The target is a CRM domain-containing protein from Bacilli.

Target sequence: MNLTGKQKRFLRSKAHHLNPIFQIGKNGLNKEVIVQINEALEKRELIKVGLLQNTDEVAQDVADALEKEIGCNAVQVIGRVIVLFKKSNQEKYQRISTEIPRAK

Starting nanobody, numbered sequentially along the chain: QVQLQESGGGLEQPGGSLRLSCATSGVPVSKLGNGWYRQAPGKQRELVATFQPGGTIEYADFVEGRFTISRDNAKNTVYLQMNGLRPEDTAVYYCHAVDLDGDDPDLPEYWGQGTQVTVSS

Computed backbone of the complex, before any changes:
Amino acid sequence: MNLTGKQKRFLRSKAHHLNPIFQIGKNGLNKEVIVQINEALEKRELIKVGLLQNTDEVAQDVADALEKEIGCNAVQVIGRVIVLFKKSNQEKYQRISTEIPRAK
Amino acid sequence: QVQLQESGGGLEQPGGSLRLSCATSGVPVSKLGNGWYRQAPGKQRELVATFQPGGTIEYADFVEGRFTISRDNAKNTVYLQMNGLRPEDTAVYYCHAVDLDGDDPDLPEYWGQGTQVTVSS
Repeated sequence: MNLTGKQKRFLRSKAHHLNPIFQIGKNGLNKEVIVQINEALEKRELIKVGLLQNTDEVAQDVADALEKEIGCNAVQVIGRVIVLFKKSNQEKYQRISTEIPRAK
Repeated sequence: QVQLQESGGGLEQPGGSLRLSCATSGVPVSKLGNGWYRQAPGKQRELVATFQPGGTIEYADFVEGRFTISRDNAKNTVYLQMNGLRPEDTAVYYCHAVDLDGDDPDLPEYWGQGTQVTVSS
């Protein structure tokens, strides 16, 4: 999904209070974690993923892989925290995506 | 409604062991991501161990193989086995759960009240 700068700033603001609900550590980014992140995005649309100090993964590389594998947007990468957005396919879960400022 | 209750904290000697339990009600633990966090006085709460949705287990770097998280679905309970305790492990330990199947858009997380672990110096 192509997001404008204004839309990304909105999403970052909405994400400020969130805690990471997934952690990437010694096991790295694996298929099971990717599936679970995608399922979480379907219901929440906006989540944080953290990288533990013991991972060999680099935050930007993880963000890029998640965008490629899931089709989500990594709207922020700061330190060891990645903010992900994906519009839900189910209307009942489209809360964040309905609040995004329209491009006009 | 998900409720979490920790037990098993206490006072130990350096090198000793404790087993923390987190009894869960309201939802099967198999549907949750589970974790243990700790907070020492004057410090931020920090992750200790997580049993993530889908079964992946991760530990904080400071654990150094000394702690083991586990889950007993039949007892609906999550455990933290703590071995090789050190004075710097002294903290309040909190059980944590994430319910990704729930419909509450604002509160996917639940916390217990905490259990004190004290390791003498």

All structures and binding effects here are computed, and none of these binders has been made or assayed.

What does T56R, in the binder's CDR2, do to the starting design? Predicted binding is much weaker. Arginine keeps threonine's contact with target V33 and adds a hydrogen bond to the backbone of target G28. However, binder E58 loses contacts with target N27, and binder L100 leaves target A40, suggesting that the long side chain unsettles the fit.

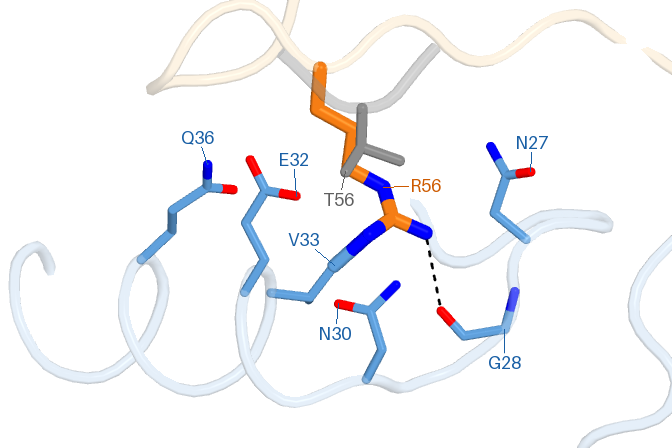
T56R beside target N27, G28 and V33, with the old side chain gray, the new one orange and target residues blue. Here and below, any dashes link polar atoms that lie close in one sampled model; the text counts only contacts that most of the models share.

How does the nearby mutation G54A fare? It is predicted to weaken binding greatly. The glycine only grazes target Q36, whereas alanine rests against target E32. Binder T56 and L100 lose their packing on target V33 and A40, so even a methyl group may shift the binder along this helix.

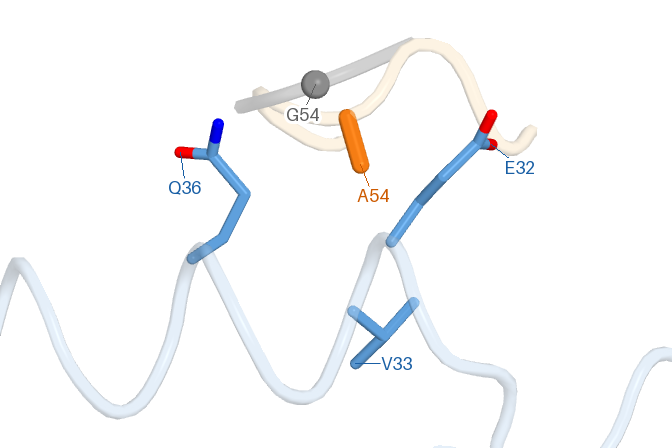
G54A with target E32, V33 and Q36.

What if E58T in CDR2 is paired with L100W in CDR3? The pair is predicted to be highly deleterious. Originally, E58 hydrogen-bonds to the backbone of target G25, K26 and N27, while L100 lies against target F22 and A40. The variant cannot be placed reliably on the target, and neither mutation can be blamed alone.

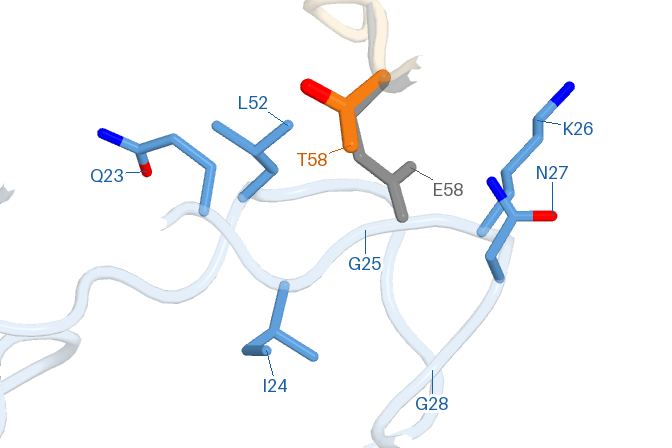
E58T, overlaid on the earlier design's pose, near target G25, K26 and N27.

What follows from D103P in CDR3? It is predicted to boost binding, and the variant becomes the running best. Aspartate only skims target R44 and Y93, and proline only skims target R95. Proline may help by stiffening the loop. CDR2 also adjusts, with binder G54 and T56 gaining hydrogen bonds to target Q36 as some other contacts lapse.

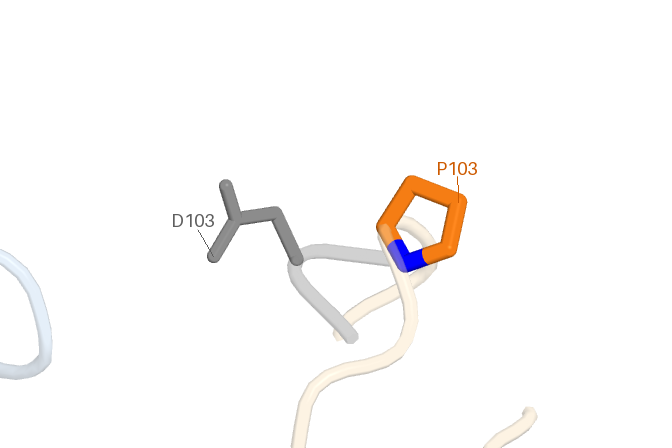
D103P, with the old binder overlaid on the new pose and no target residue near enough to draw.

With P103 in place, do T56S and D101E change anything? Together they are predicted to be neutral, and the running best stands. Serine keeps the hydrogen bond to target Q36 but gives up packing against it and target E32. In CDR3, glutamate preserves aspartate's salt bridge to target K43 and adds a hydrogen bond to target Y93.

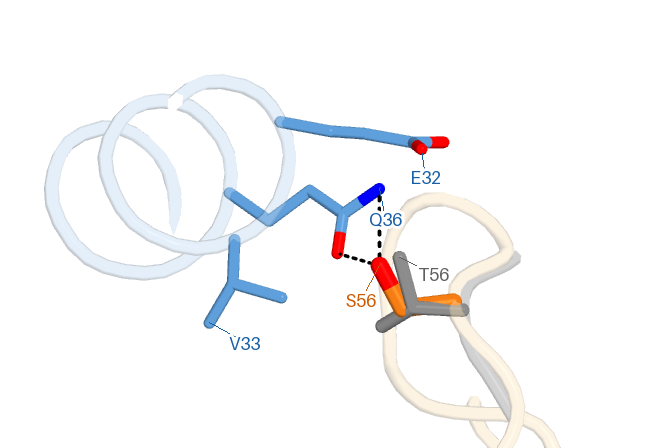
T56S, from the paired mutations, with target E32, V33 and Q36.

And T56S by itself? Predicted binding is again about the same, so this round keeps threonine. Either residue offers target Q36 a hydroxyl group, and the extra packing that comes with threonine's methyl appears dispensable.

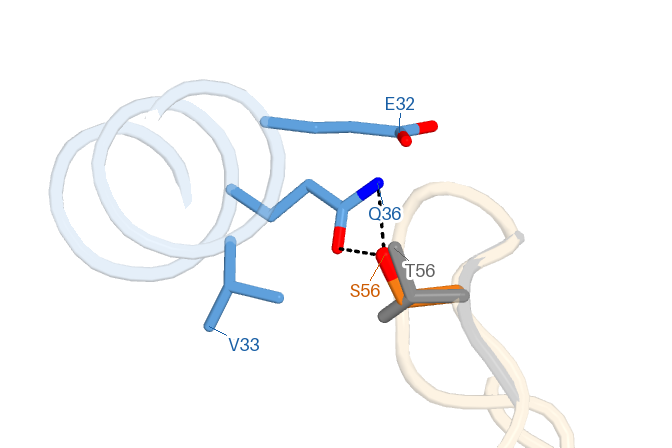
T56S alone, with target E32, V33 and Q36.

How does CDR3 respond to G102S? The mutation is predicted to be neutral and is not kept. Glycine sits at the edge of contact with target R44 and R95, while serine bonds to R44 through its backbone. Binder L107 gains packing and binder Q52 and P108 lose some, changes that may cancel.

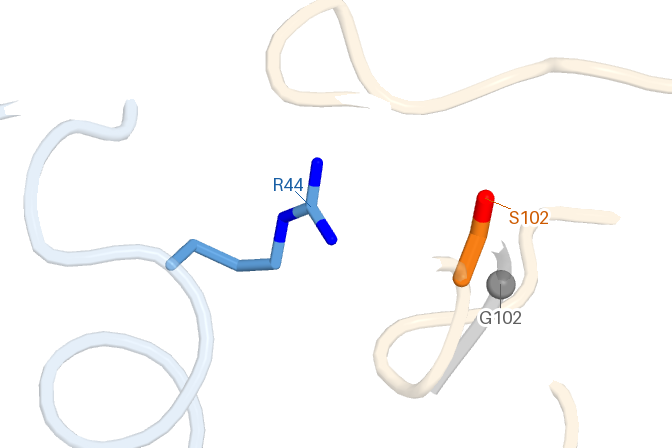
G102S next to target R44.

What happens when Y59S removes an aromatic ring from CDR2? Predicted binding is weaker. Both residues make a backbone hydrogen bond to target N54, but binder T50 and E58 stop packing against target Q23 and N27, respectively. The ring may therefore support its neighbors.

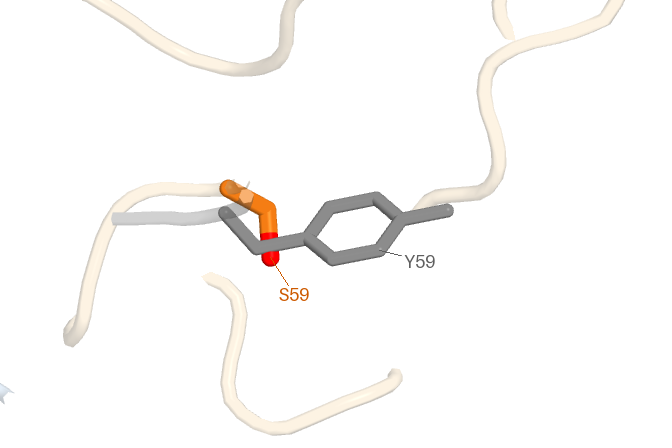
Y59S, with no target residue close enough to show.

Does the CDR3 mutation E109I help or hurt? It is predicted to diminish binding. Isoleucine still touches target N19 and reaches target I21, but it cannot reproduce glutamate's hydrogen bond to N19. That polar contact seems to be worth more than the added hydrophobic one.

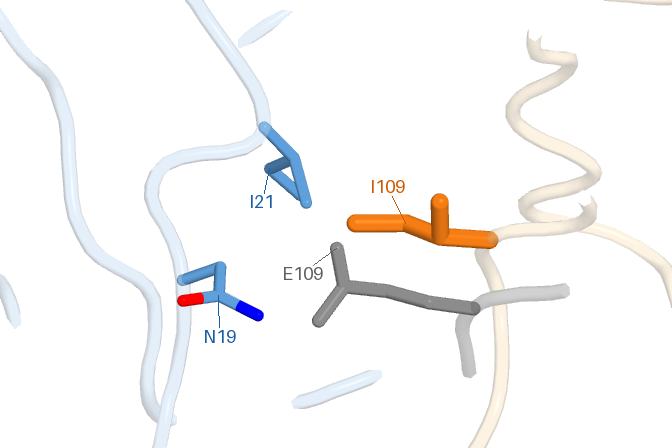
E109I with target N19 and I21.

What comes of combining E58L with D104R in CDR3? Predicted binding is far weaker. Leucine settles against target Q23 and L52, abandoning glutamate's hydrogen bonds to the backbone of target G25 and K26. Binder position 104 keeps its backbone bond to target R44. Losing the E58 bonds is a plausible cause, though placing a positive charge near R44 could also cost.

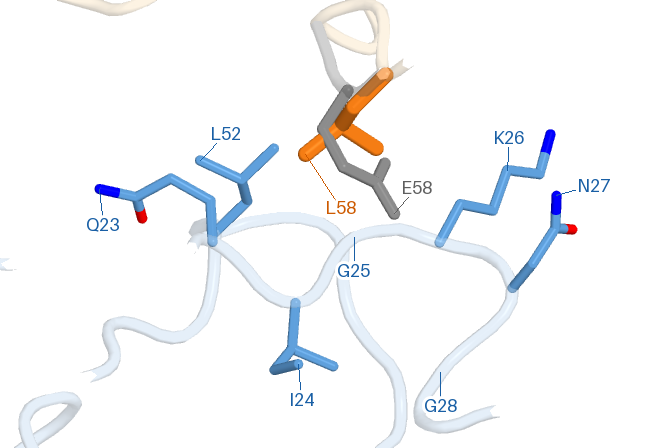
E58L among target Q23, G25, K26, N27 and L52.

How about T56S together with D106L in CDR3? This pair is predicted to strengthen binding, and both mutations enter the running best. Serine holds on to target Q36. Where aspartate made only glancing contact with target K14, L18 and R44, leucine nestles against target L18 and I96. Since T56S alone is neutral in the predictions, this hydrophobic packing probably supplies the gain.

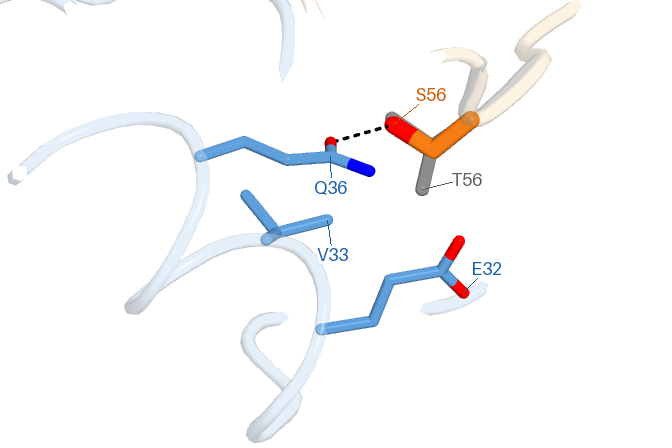
T56S in this round, beside target E32, V33 and Q36.

What is the effect of D101F on this new running best? It is predicted to diminish binding sharply. Phenylalanine still lies against target K43 but has no charge to form the salt bridge, and binder S56 loses its bond to target Q36. Given that glutamate is tolerated in the earlier pair, negative charge appears to matter here.

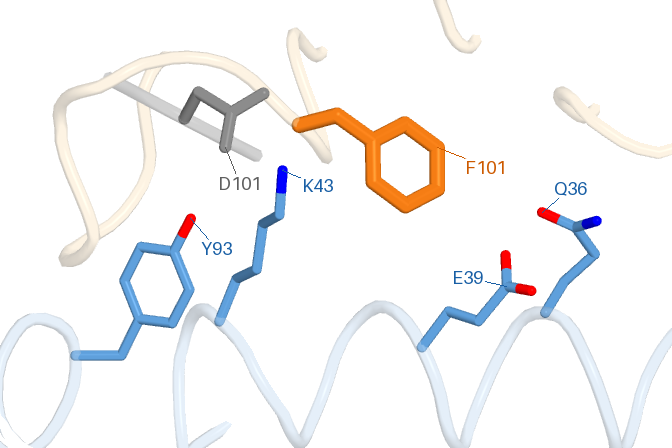
D101F with target Q36, E39, K43 and Y93.

Where do E58D and the CDR3 mutation P105R lead? They are predicted to be severely deleterious. In the running best, E58 bonds to the target backbone from G25 to N27, while P105 leans on target R95 and makes a backbone bond to target R44. The variant yields no trustworthy binding arrangement. Aspartate may be too short, or the new arginine may repel the target's arginines, but this round cannot separate the two.

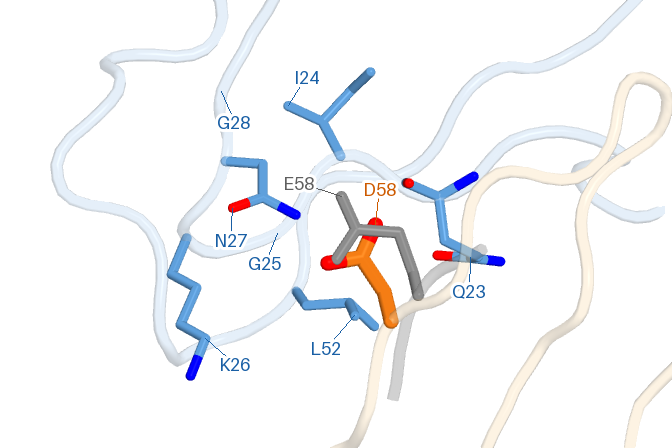
E58D near target G25, K26 and N27.

What do Y59F and P105L do together? They are predicted to weaken binding. Both positions keep their backbone hydrogen bonds, to target N54 and R44 respectively, and leucine touches target I96 as well as R95. These contacts do not explain the decline.

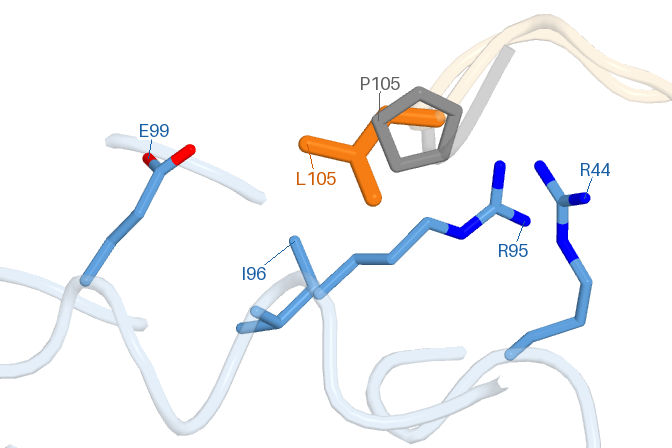
P105L with target R44, R95, I96 and E99.

How does G55H in CDR2 compare with the running best? Predicted binding is weaker. Histidine, like glycine, hardly reaches target Q36, so the contacts offer no explanation. The loop may depend on glycine's backbone freedom.

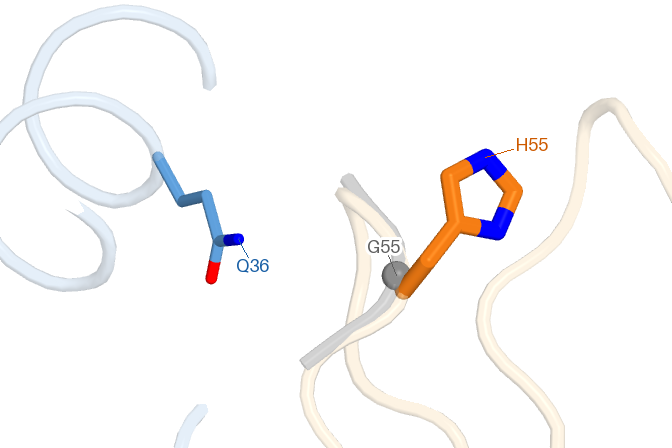
G55H beside target Q36.

What about G54Y, one position earlier? It is predicted to be deleterious. The backbone bond to target Q36 survives, and the ring adds packing against target Q36, E39 and A40. Since both alanine and tyrosine lose ground despite new contacts, this position may need a backbone shape that suits glycine.

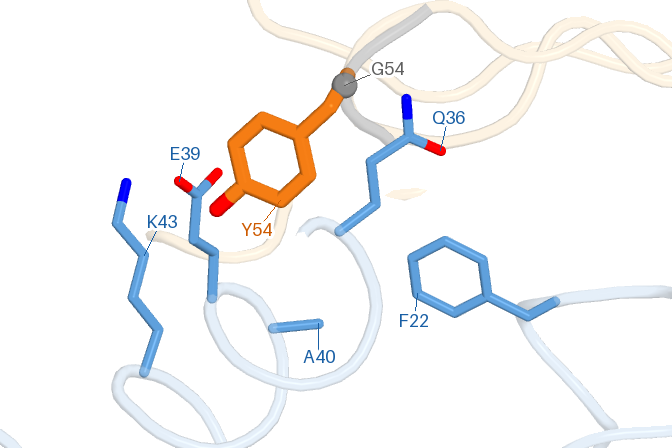
G54Y with target Q36, E39 and A40.

What does shortening a CDR2 side chain through Q52N do? It is predicted to be beneficial and joins the running best. Like glutamine, asparagine sits against target F22 and Q23 and hydrogen-bonds to the Q23 backbone. Binder T50 and P108 regain contact with target Q23 and R44, so the shorter amide may let the surfaces fit more closely.

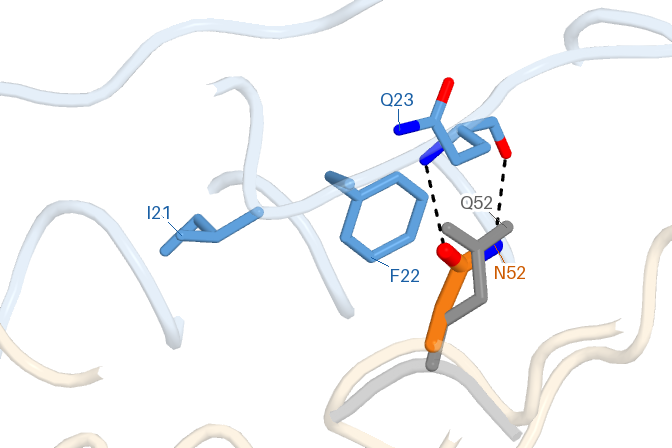
Q52N with target I21, F22 and Q23.

The best design overall carries Q52N, T56S, D103P and D106L. Its predicted binding is much stronger than that of the starting nanobody, and its interface is modelled with confidence.

Final sequence: QVQLQESGGGLEQPGGSLRLSCATSGVPVSKLGNGWYRQAPGKQRELVATFNPGGSIEYADFVEGRFTISRDNAKNTVYLQMNGLRPEDTAVYYCHAVDLDGPDPLLPEYWGQGTQVTVSS

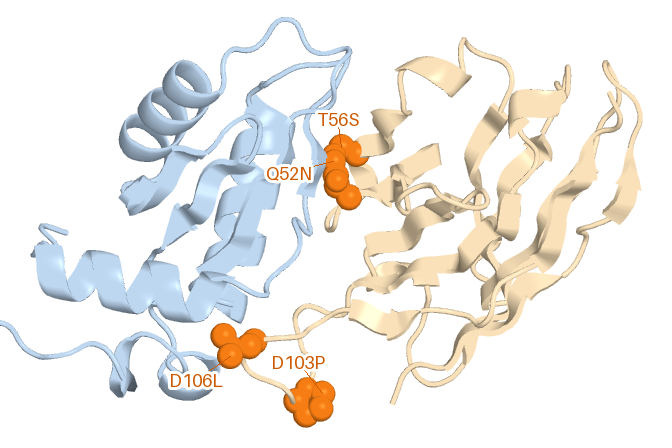
The whole final complex, with the target pale blue, the binder pale orange and side chains that differ from the start as orange spheres.

Against this target, the predictions favor an interface carried by CDR2 and CDR3. In CDR2 they prefer a short amide at 52 against the target strand at F22 and Q23, glycines at 54 and 55, and a small hydroxyl side chain at 56 for target Q36. They also favor keeping tyrosine at 59 and glutamate at 58, which reaches the backbone of target G25 and K26, although 58 is only ever changed in pairs.

In CDR3 they favor an acidic residue at 101 for target K43, proline at 103, a hydrophobic side chain at 106 near target I96, and a hydrogen-bonding one at 109 for target N19. The loop's backbone engages target R44 and R95. The changes to avoid are added bulk at binder positions 54 to 56 and trading a salt bridge or side-chain hydrogen bond for hydrophobic contact.